The ribbon-helix-helix protein CopG domain-containing protein, from bacteria, poses a problem of mixed chemistry. The end of its chain displays aromatic and aliphatic side chains among charged ones, so a binder has to cover greasy surface while accommodating the polar groups beside it. All structures here are computer models, and every effect on binding is predicted from them rather than measured.

Target sequence: MATKTLSIRIGDTDYKFLSSLAKEENEDVSKKIRELVDLGRVMLAIEKYKKSEASLEKAAHIAGVSIAKMMDILKEYKIEANLEYEDYLKSLKTLRKVW

Starting minibinder, 81 residues: MSREEVAAAERSLRMVLRMARRAGFSEREYRRLKRLADRLLRRAKAGESPRSPANQADFRGVMSLAEEIRRRLEELMRRAQ

Computed backbone of the complex, before any changes:
């Protein structure tokens, strides 16, 4: 269970946001950063898969998850995108009723 | 407009703006849409009639862009497996 130490510079605005978010969730800033890295890997995997730049297997590797887990992630992403599209159409109906 | 109608309109316009980004609007396209939406919302909060000529012109602009967003989103969804 080896870990690596990384020193980086971030802007004041980003640090204040991270500190605020970590405080809200009763976590330290370092843990919040690691969680964001994990999420970033998953989002990168999804984007590469969507653009046909990664196979399912490569996407799973990018995200650091099993192929089965990556399939679940992609299925859930597609479901959420469909729900957002349906909400968009509902929003257009609302706008037509107002104006 | 009632406070409830203004709130619903605001949520709906925010959704349109969010989906513009998802649909791949350029910064220029997005800023045009945002200006139209902001004007509509400002007038609604001020109690101006939705039927005024300025509101109807801005609304037509918003809906034209919203239909383009719809087409792009459908195209993206169709290409996704």
């Amino acid at each position: 269970m080896a870990t690596k130490t990384l020193s980086i510079r971030i802007g004041d605005t980003d640090y204040k946001f991270l500190s605020s978010l970590a405080k809200e969730e009763n976590e330290d800033v370092s843990k919040k950063i690691r969680e964001l890295v994990d999420l970033g890997r998953v989002m990168l995997a999804i984007e590469k898969y969507k653009k046909s730049e990664a196979s399912l297997e490569k996407a799973a590797h990018i995200a650091g998850v099993s192929i089965a887990k990556m399939m679940d992630i992609l299925k859930e992403y597609k479901i959420e995108a469909n729900l957002e599209y349906e909400d968009y159409l509902k929003s257009l109906k609302t706008l037509r009723k107002v104006w | 407009m009632s406070r409830e109608e203004v709130a619903a309109a605001e949520r709906s316009l925010r959704m349109v703006l969010r989906m513009a980004r998802r649909a791949g609007f350029s910064e220029r396209e997005y800023r045009r849409l945002k200006r139209l939406a902001d004007r509509l919302l400002r007038r609604a909060k001020a109690g101006e009639s939705p039927r005024s000529p300025a509101n109807q012109a801005d609304f037509r602009g918003v809906m034209s862009l919203a239909e383009e967003i719809r087409r792009r989103l459908e195209e993206l969804m169709r290409r996704a497996q």

At the outset, the binder's first and third helices lie along the target from Asn82 to Trp99.

## Variant 1

Ala66Gly + Leu76Gln is predicted to be advantageous. Both sit in the third helix. Leu76 had no steady partner, whereas the glutamine touches target Leu56 and hydrogen-bonds to the backbone of Leu56 and Glu57. Gly66 keeps a backbone hydrogen bond to target Tyr88. Elsewhere, binder Arg21 gains contact with target Ser52, and binder Arg22 bonds to the backbone of target Tyr49 and Lys50. The wider polar interface plausibly helps, though neither mutation is isolated. Both carry forward in the best design so far.

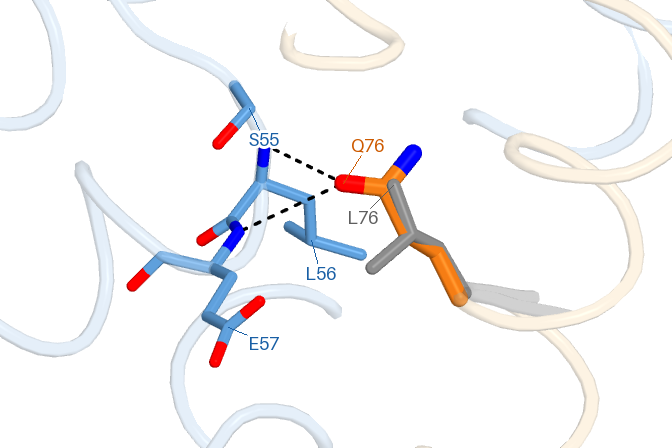
Leu76Gln near target Ser55, Leu56 and Glu57, with the old binder overlaid on the new pose, the old side chain gray, the new orange and target residues blue. In every panel, a dashed line is a polar contact in that particular model; a bond that most other predictions lack is treated as absent in the text.

## Variant 2

Glu5Ile is predicted to be tolerated, with no real change. Early in the first helix, isoleucine rests against target Val98, which the glutamate only grazed. This nonpolar contact may be too peripheral to matter, and the mutation is not kept.

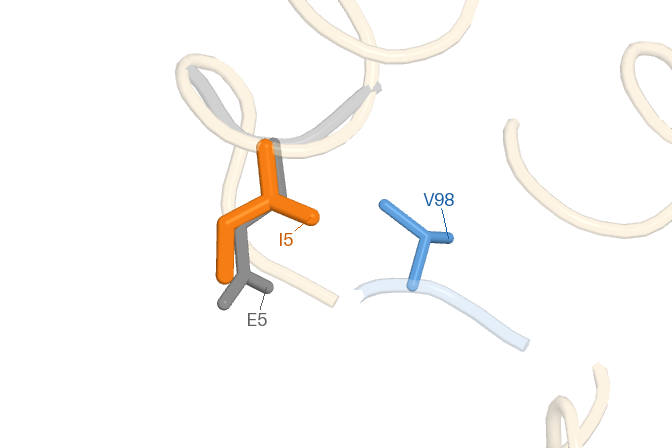
Glu5Ile beside target Val98.

## Variant 3

For Arg21Ile, the predicted effect is damaging. This first-helix residue trades target Ser52 for target Leu74, and the pose shifts. Binder Arg18 gains a salt bridge to target Glu80, but binder Arg22 loses its hold on target Tyr49. The new contacts apparently fail to compensate, so Arg21 stays.

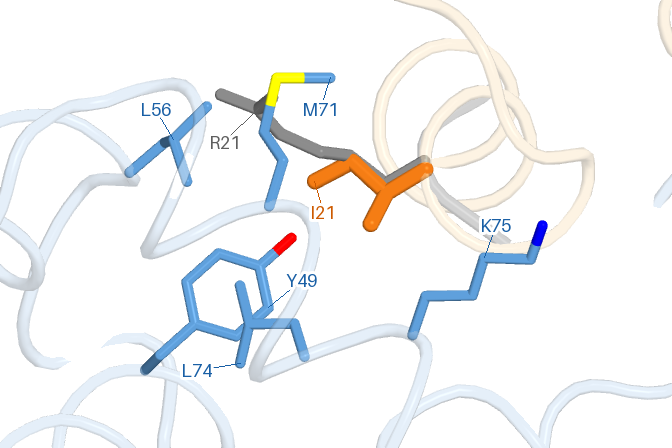
Arg21Ile overlaid in the new pose, with target Tyr49, Leu56, Met71, Leu74 and Lys75.

## Variant 4

Phe59Leu + Gly66Arg is predicted to be severely damaging. In the third helix, the Phe59 ring spanned target Leu95, Arg96 and Trp99, while leucine reaches only Trp99. Arg66 keeps the backbone bond to target Tyr88 and meets target Leu92, which binder Met63 no longer touches. Lost aromatic coverage and crowding by arginine could both contribute. Neither mutation is kept.

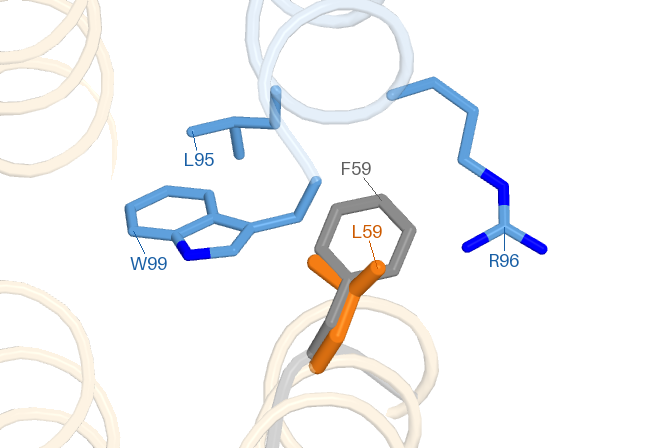
Phe59Leu against target Leu95, Arg96 and Trp99.

## Variant 5

The prediction for Met19Glu is that it is tolerated, without gain. Methionine lay against target Glu84 and Tyr88. Glutamate keeps the tyrosine contact but puts a negative charge near Glu84, a repulsion that solvent or nearby binder Arg22 may soften. Met19 stays.

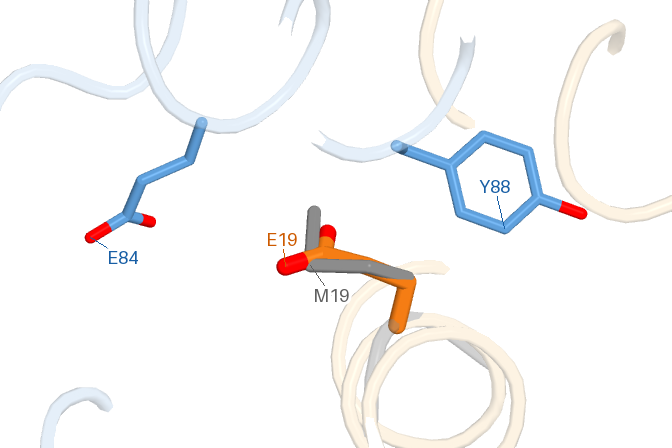
Met19Glu near target Glu84 and Tyr88.

## Variant 6

Together, Arg18Phe + Arg21Met are predicted to be damaging. Position 18 swaps a faint contact with target Ser52 for one with target Glu84, and Met21 loses Ser52 without finding another partner. Binder Arg22 also loses its bonds to the backbone of target Tyr49 and Lys50, a likely source of the penalty. The pair is dropped.

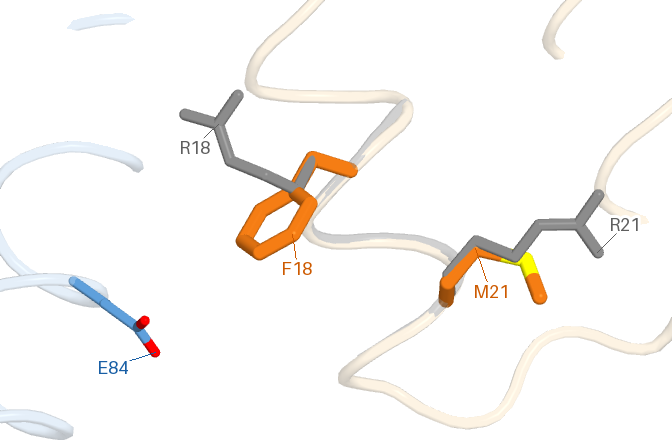
Arg18Phe + Arg21Met overlaid in the new pose, with target Glu84.

## Variant 7

Arg18His + Arg21Leu is predicted to be damaging. In a shifted pose, both residues leave target Ser52: His18 hydrogen-bonds to target Tyr49, and Leu21 lies against target Tyr49 and Met71. Binder Arg22 again loses its bonds to the target backbone, which suggests that these matter more than the added nonpolar contact. Both arginines stay.

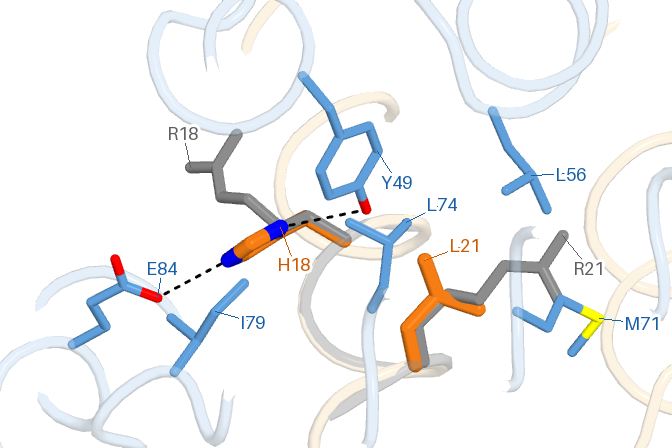
Arg18His + Arg21Leu overlaid in the new pose, with target Tyr49, Leu56, Met71, Leu74, Ile79 and Glu84.

## Variant 8

Ala9Leu is tolerated, leaving predicted binding about level. Alanine touched target Val98 and Trp99; leucine touches only Trp99, which binder Leu13 gives up. A salt bridge from binder Glu67 to target Arg96, seen in the starting design, returns. The extra bulk seems merely to redistribute contacts and is not adopted.

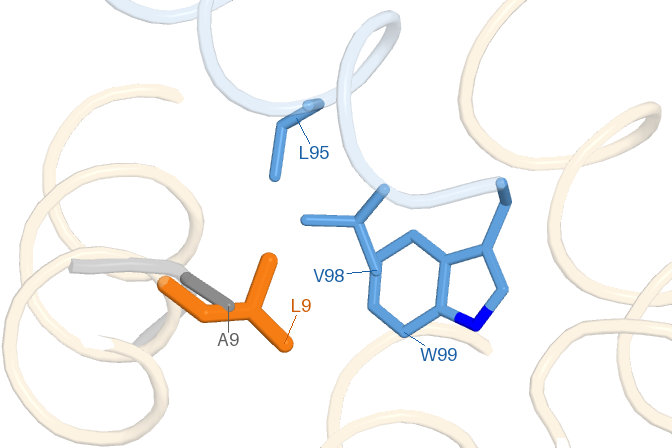
Ala9Leu among target Leu95, Val98 and Trp99.

## Variant 9

The predicted effect of Phe59Glu + Ile69Pro is severely damaging. Phe59 covered target Leu95, Arg96 and Trp99, and Ile69 met target Tyr88. The variant cannot be placed reliably, so its contacts are unknown. A charge in a largely greasy patch and a proline within the third helix are both plausible causes. The pair is discarded.

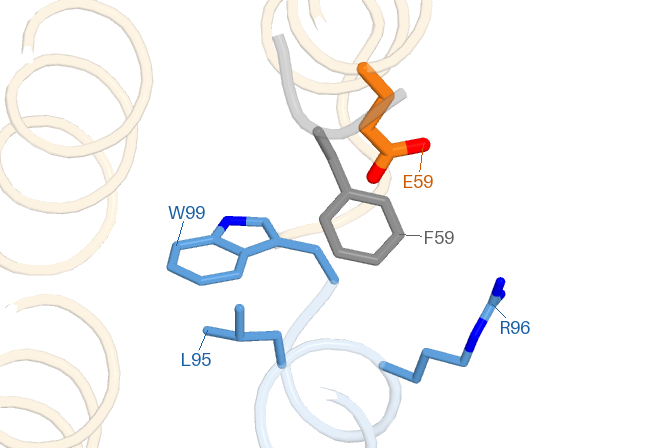
Phe59Glu laid onto the earlier pose, with target Leu95, Arg96 and Trp99.

## Variant 10

Met15Pro is predicted to be tolerated, with little net effect. Methionine touched target Asp87, Tyr88 and Ser91, and proline retains only Ser91, while binder Glu67 regains target Arg96. Proline usually strains a helix, and the contacts do not explain the lack of a penalty. Met15 stays.

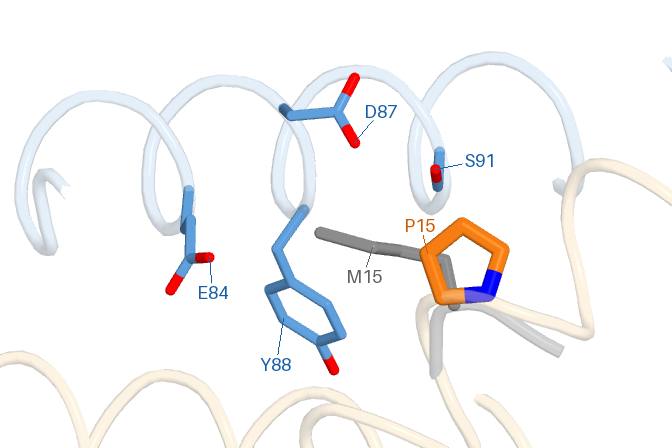
Met15Pro near target Glu84, Asp87, Tyr88 and Ser91.

## Variant 11

In the third helix, Glu74Phe is predicted to be tolerated but brings no gain. Glutamate both touched and hydrogen-bonded to target Tyr85. Phenylalanine cannot make that bond, though contact between the rings may compensate. It is not carried forward.

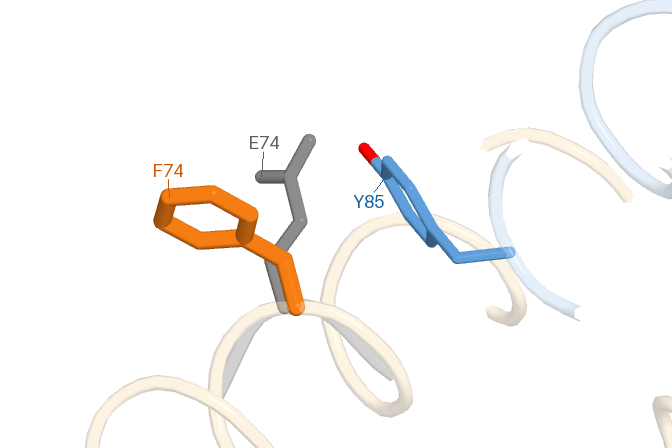
Glu74Phe beside target Tyr85.

## Variant 12

Arg22Lys is predicted to be advantageous. Lysine preserves the salt bridge to target Glu84, the bond to the backbone of target Tyr49, and contact with Tyr49 and Ser52. Hydrogen bonds to target Lys50 and Ser52 disappear. Binder Glu67 regains target Arg96, but it also did so in neutral variants, so the contacts leave the gain unexplained. Lys22 joins Gly66 and Gln76 in the best design so far.

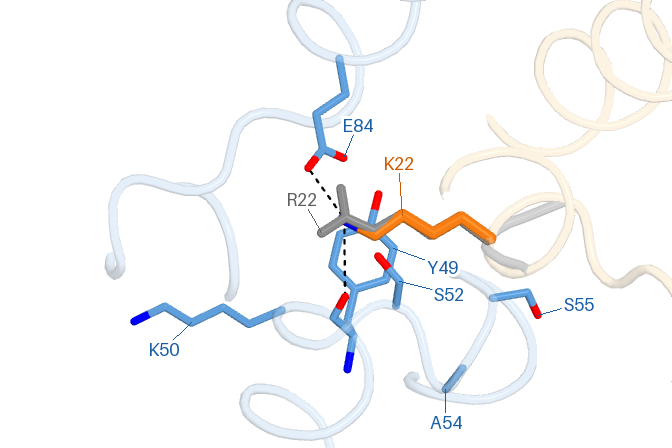
Arg22Lys with target Tyr49, Lys50, Ser52, Ala54, Ser55 and Glu84.

## Variant 13

Lys22Ile is predicted to be severely damaging. Short and uncharged, isoleucine only brushes target Lys50 and Glu84, forming neither the salt bridge nor the bond to target Tyr49. Binder Arg21 and Gln76 also let go of target Ser52 and Leu56, respectively. A long, positive side chain here appears to secure the wider interface, and Lys22 stays.

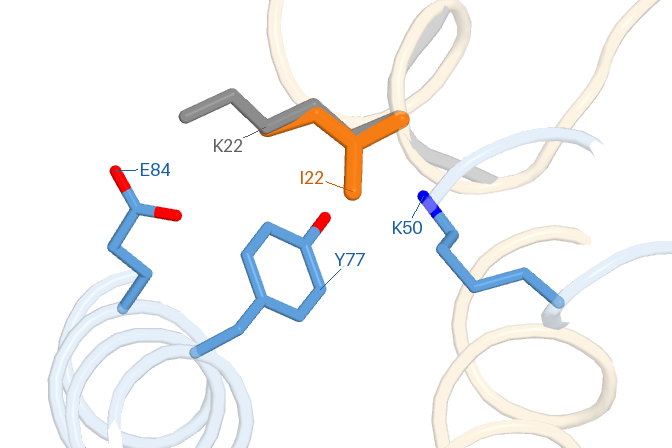
Lys22Ile overlaid in the new pose, with target Lys50, Tyr77 and Glu84.

## Variant 14

Predicted binding hardly moves with Ser12Arg, which is tolerated. Arginine meets target Ser91, Thr94 and Leu95 just as serine did, while binder Met15 loses Ser91. The added charge finds no acidic partner, perhaps explaining the lack of benefit. Ser12 is retained.

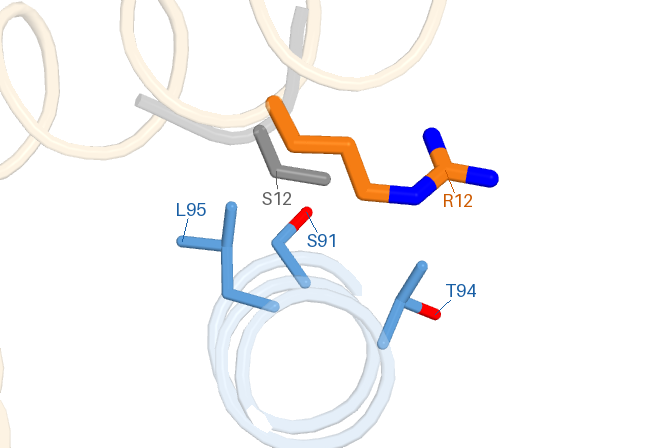
Ser12Arg against target Ser91, Thr94 and Leu95.

## Variant 15

The prediction for Glu74Lys is damaging. Lysine loses the hydrogen bond to target Tyr85 and scarcely reaches its ring. Since phenylalanine was tolerated here, steady contact with the tyrosine seems more important than negative charge. Glu74 stays.

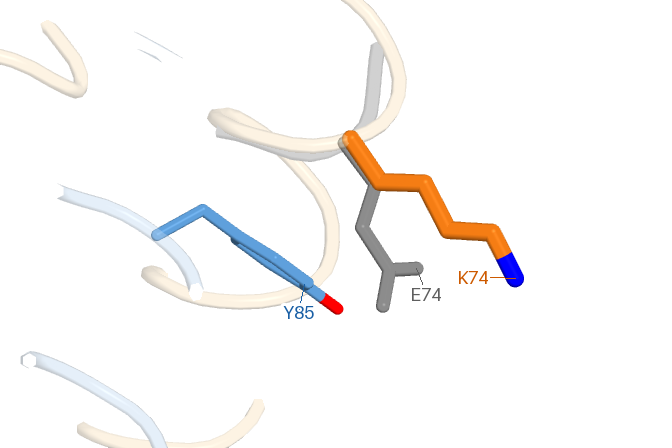
Glu74Lys beside target Tyr85.

## Variant 16

Glu67Phe is predicted to be tolerated, with no clear change. The salt bridge to target Arg96 gives way to a glancing contact. That bridge therefore seems to contribute little, as is common for exposed ion pairs. The mutation is not kept.

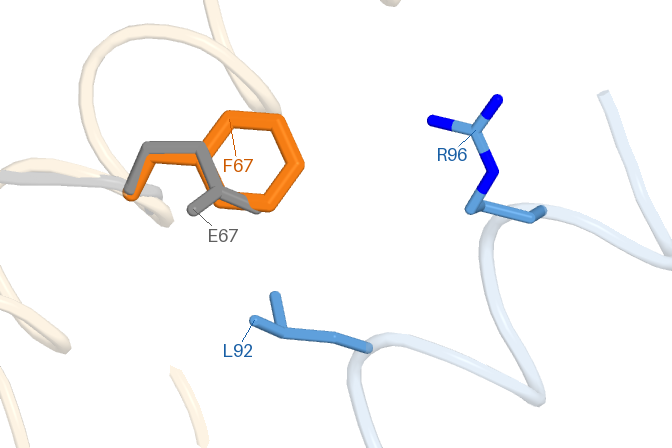
Glu67Phe near target Leu92 and Arg96.

## Variant 17

Arg21Glu + Phe59Gln is predicted to be severely damaging. Glu21 loses target Ser52, and binder Lys22 detaches from target Tyr49 and Ser52. Gln59 keeps target Trp99 but not Leu95 or Arg96. Two separate patches lose contacts at once, so the cost cannot be assigned to either mutation. Both are dropped.

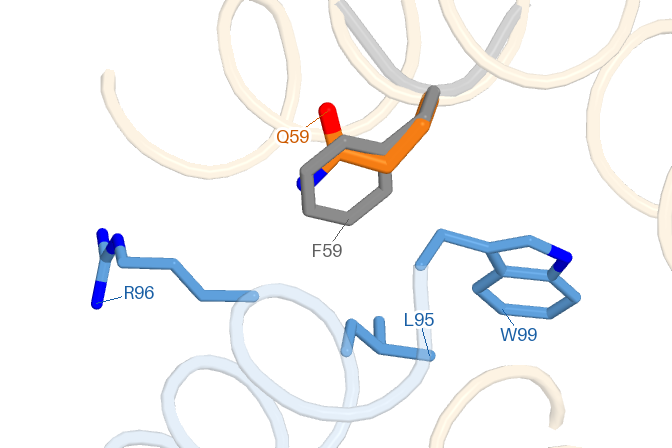
Phe59Gln overlaid in the new pose, with target Leu95, Arg96 and Trp99.

## What the predictions favor

The best design overall carries Arg22Lys + Ala66Gly + Leu76Gln. Its interface is modelled with confidence, and it is predicted to bind far better than the start.

Final sequence: MSREEVAAAERSLRMVLRMARKAGFSEREYRRLKRLADRLLRRAKAGESPRSPANQADFRGVMSLGEEIRRRLEEQMRRAQ

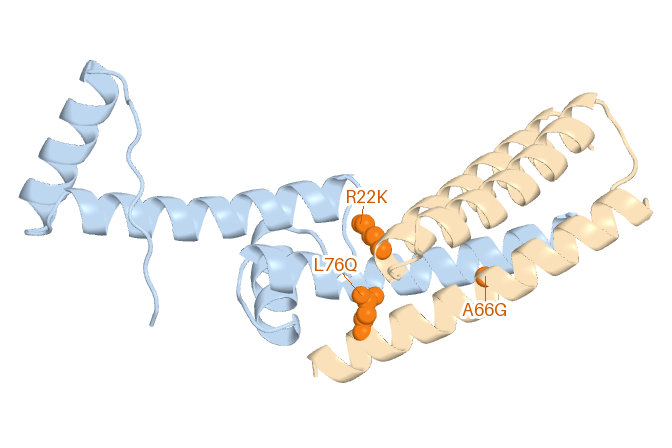
The final complex, with the target pale blue, the binder pale orange and the side chains that differ from the start as orange spheres.

The predictions favor a binder that pairs nonpolar coverage of the target's terminal stretch with polar links to the region from target Tyr49 to Glu57. At binder position 59, they favor an aromatic ring spanning target Leu95, Arg96 and Trp99. Every variant lacking it fares far worse, although each carries a second mutation.

Binder position 22 calls for a long, positive side chain, preferably lysine, linking target Glu84 to the backbone of target Tyr49, with binder Arg21 alongside. Binder Gln76, which reaches the target backbone, is favored in combination with Gly66. Binder position 74 needs steady contact with target Tyr85, which either glutamate or phenylalanine supplies.

The substitutions tried at binder positions 5, 9, 12, 15, 19 and 67 make little predicted difference. The predictions argue against hydrophobic replacements at 21 or 22, lysine at 74, and the combinations that remove Phe59 while adding Glu21, Arg66 or Pro69.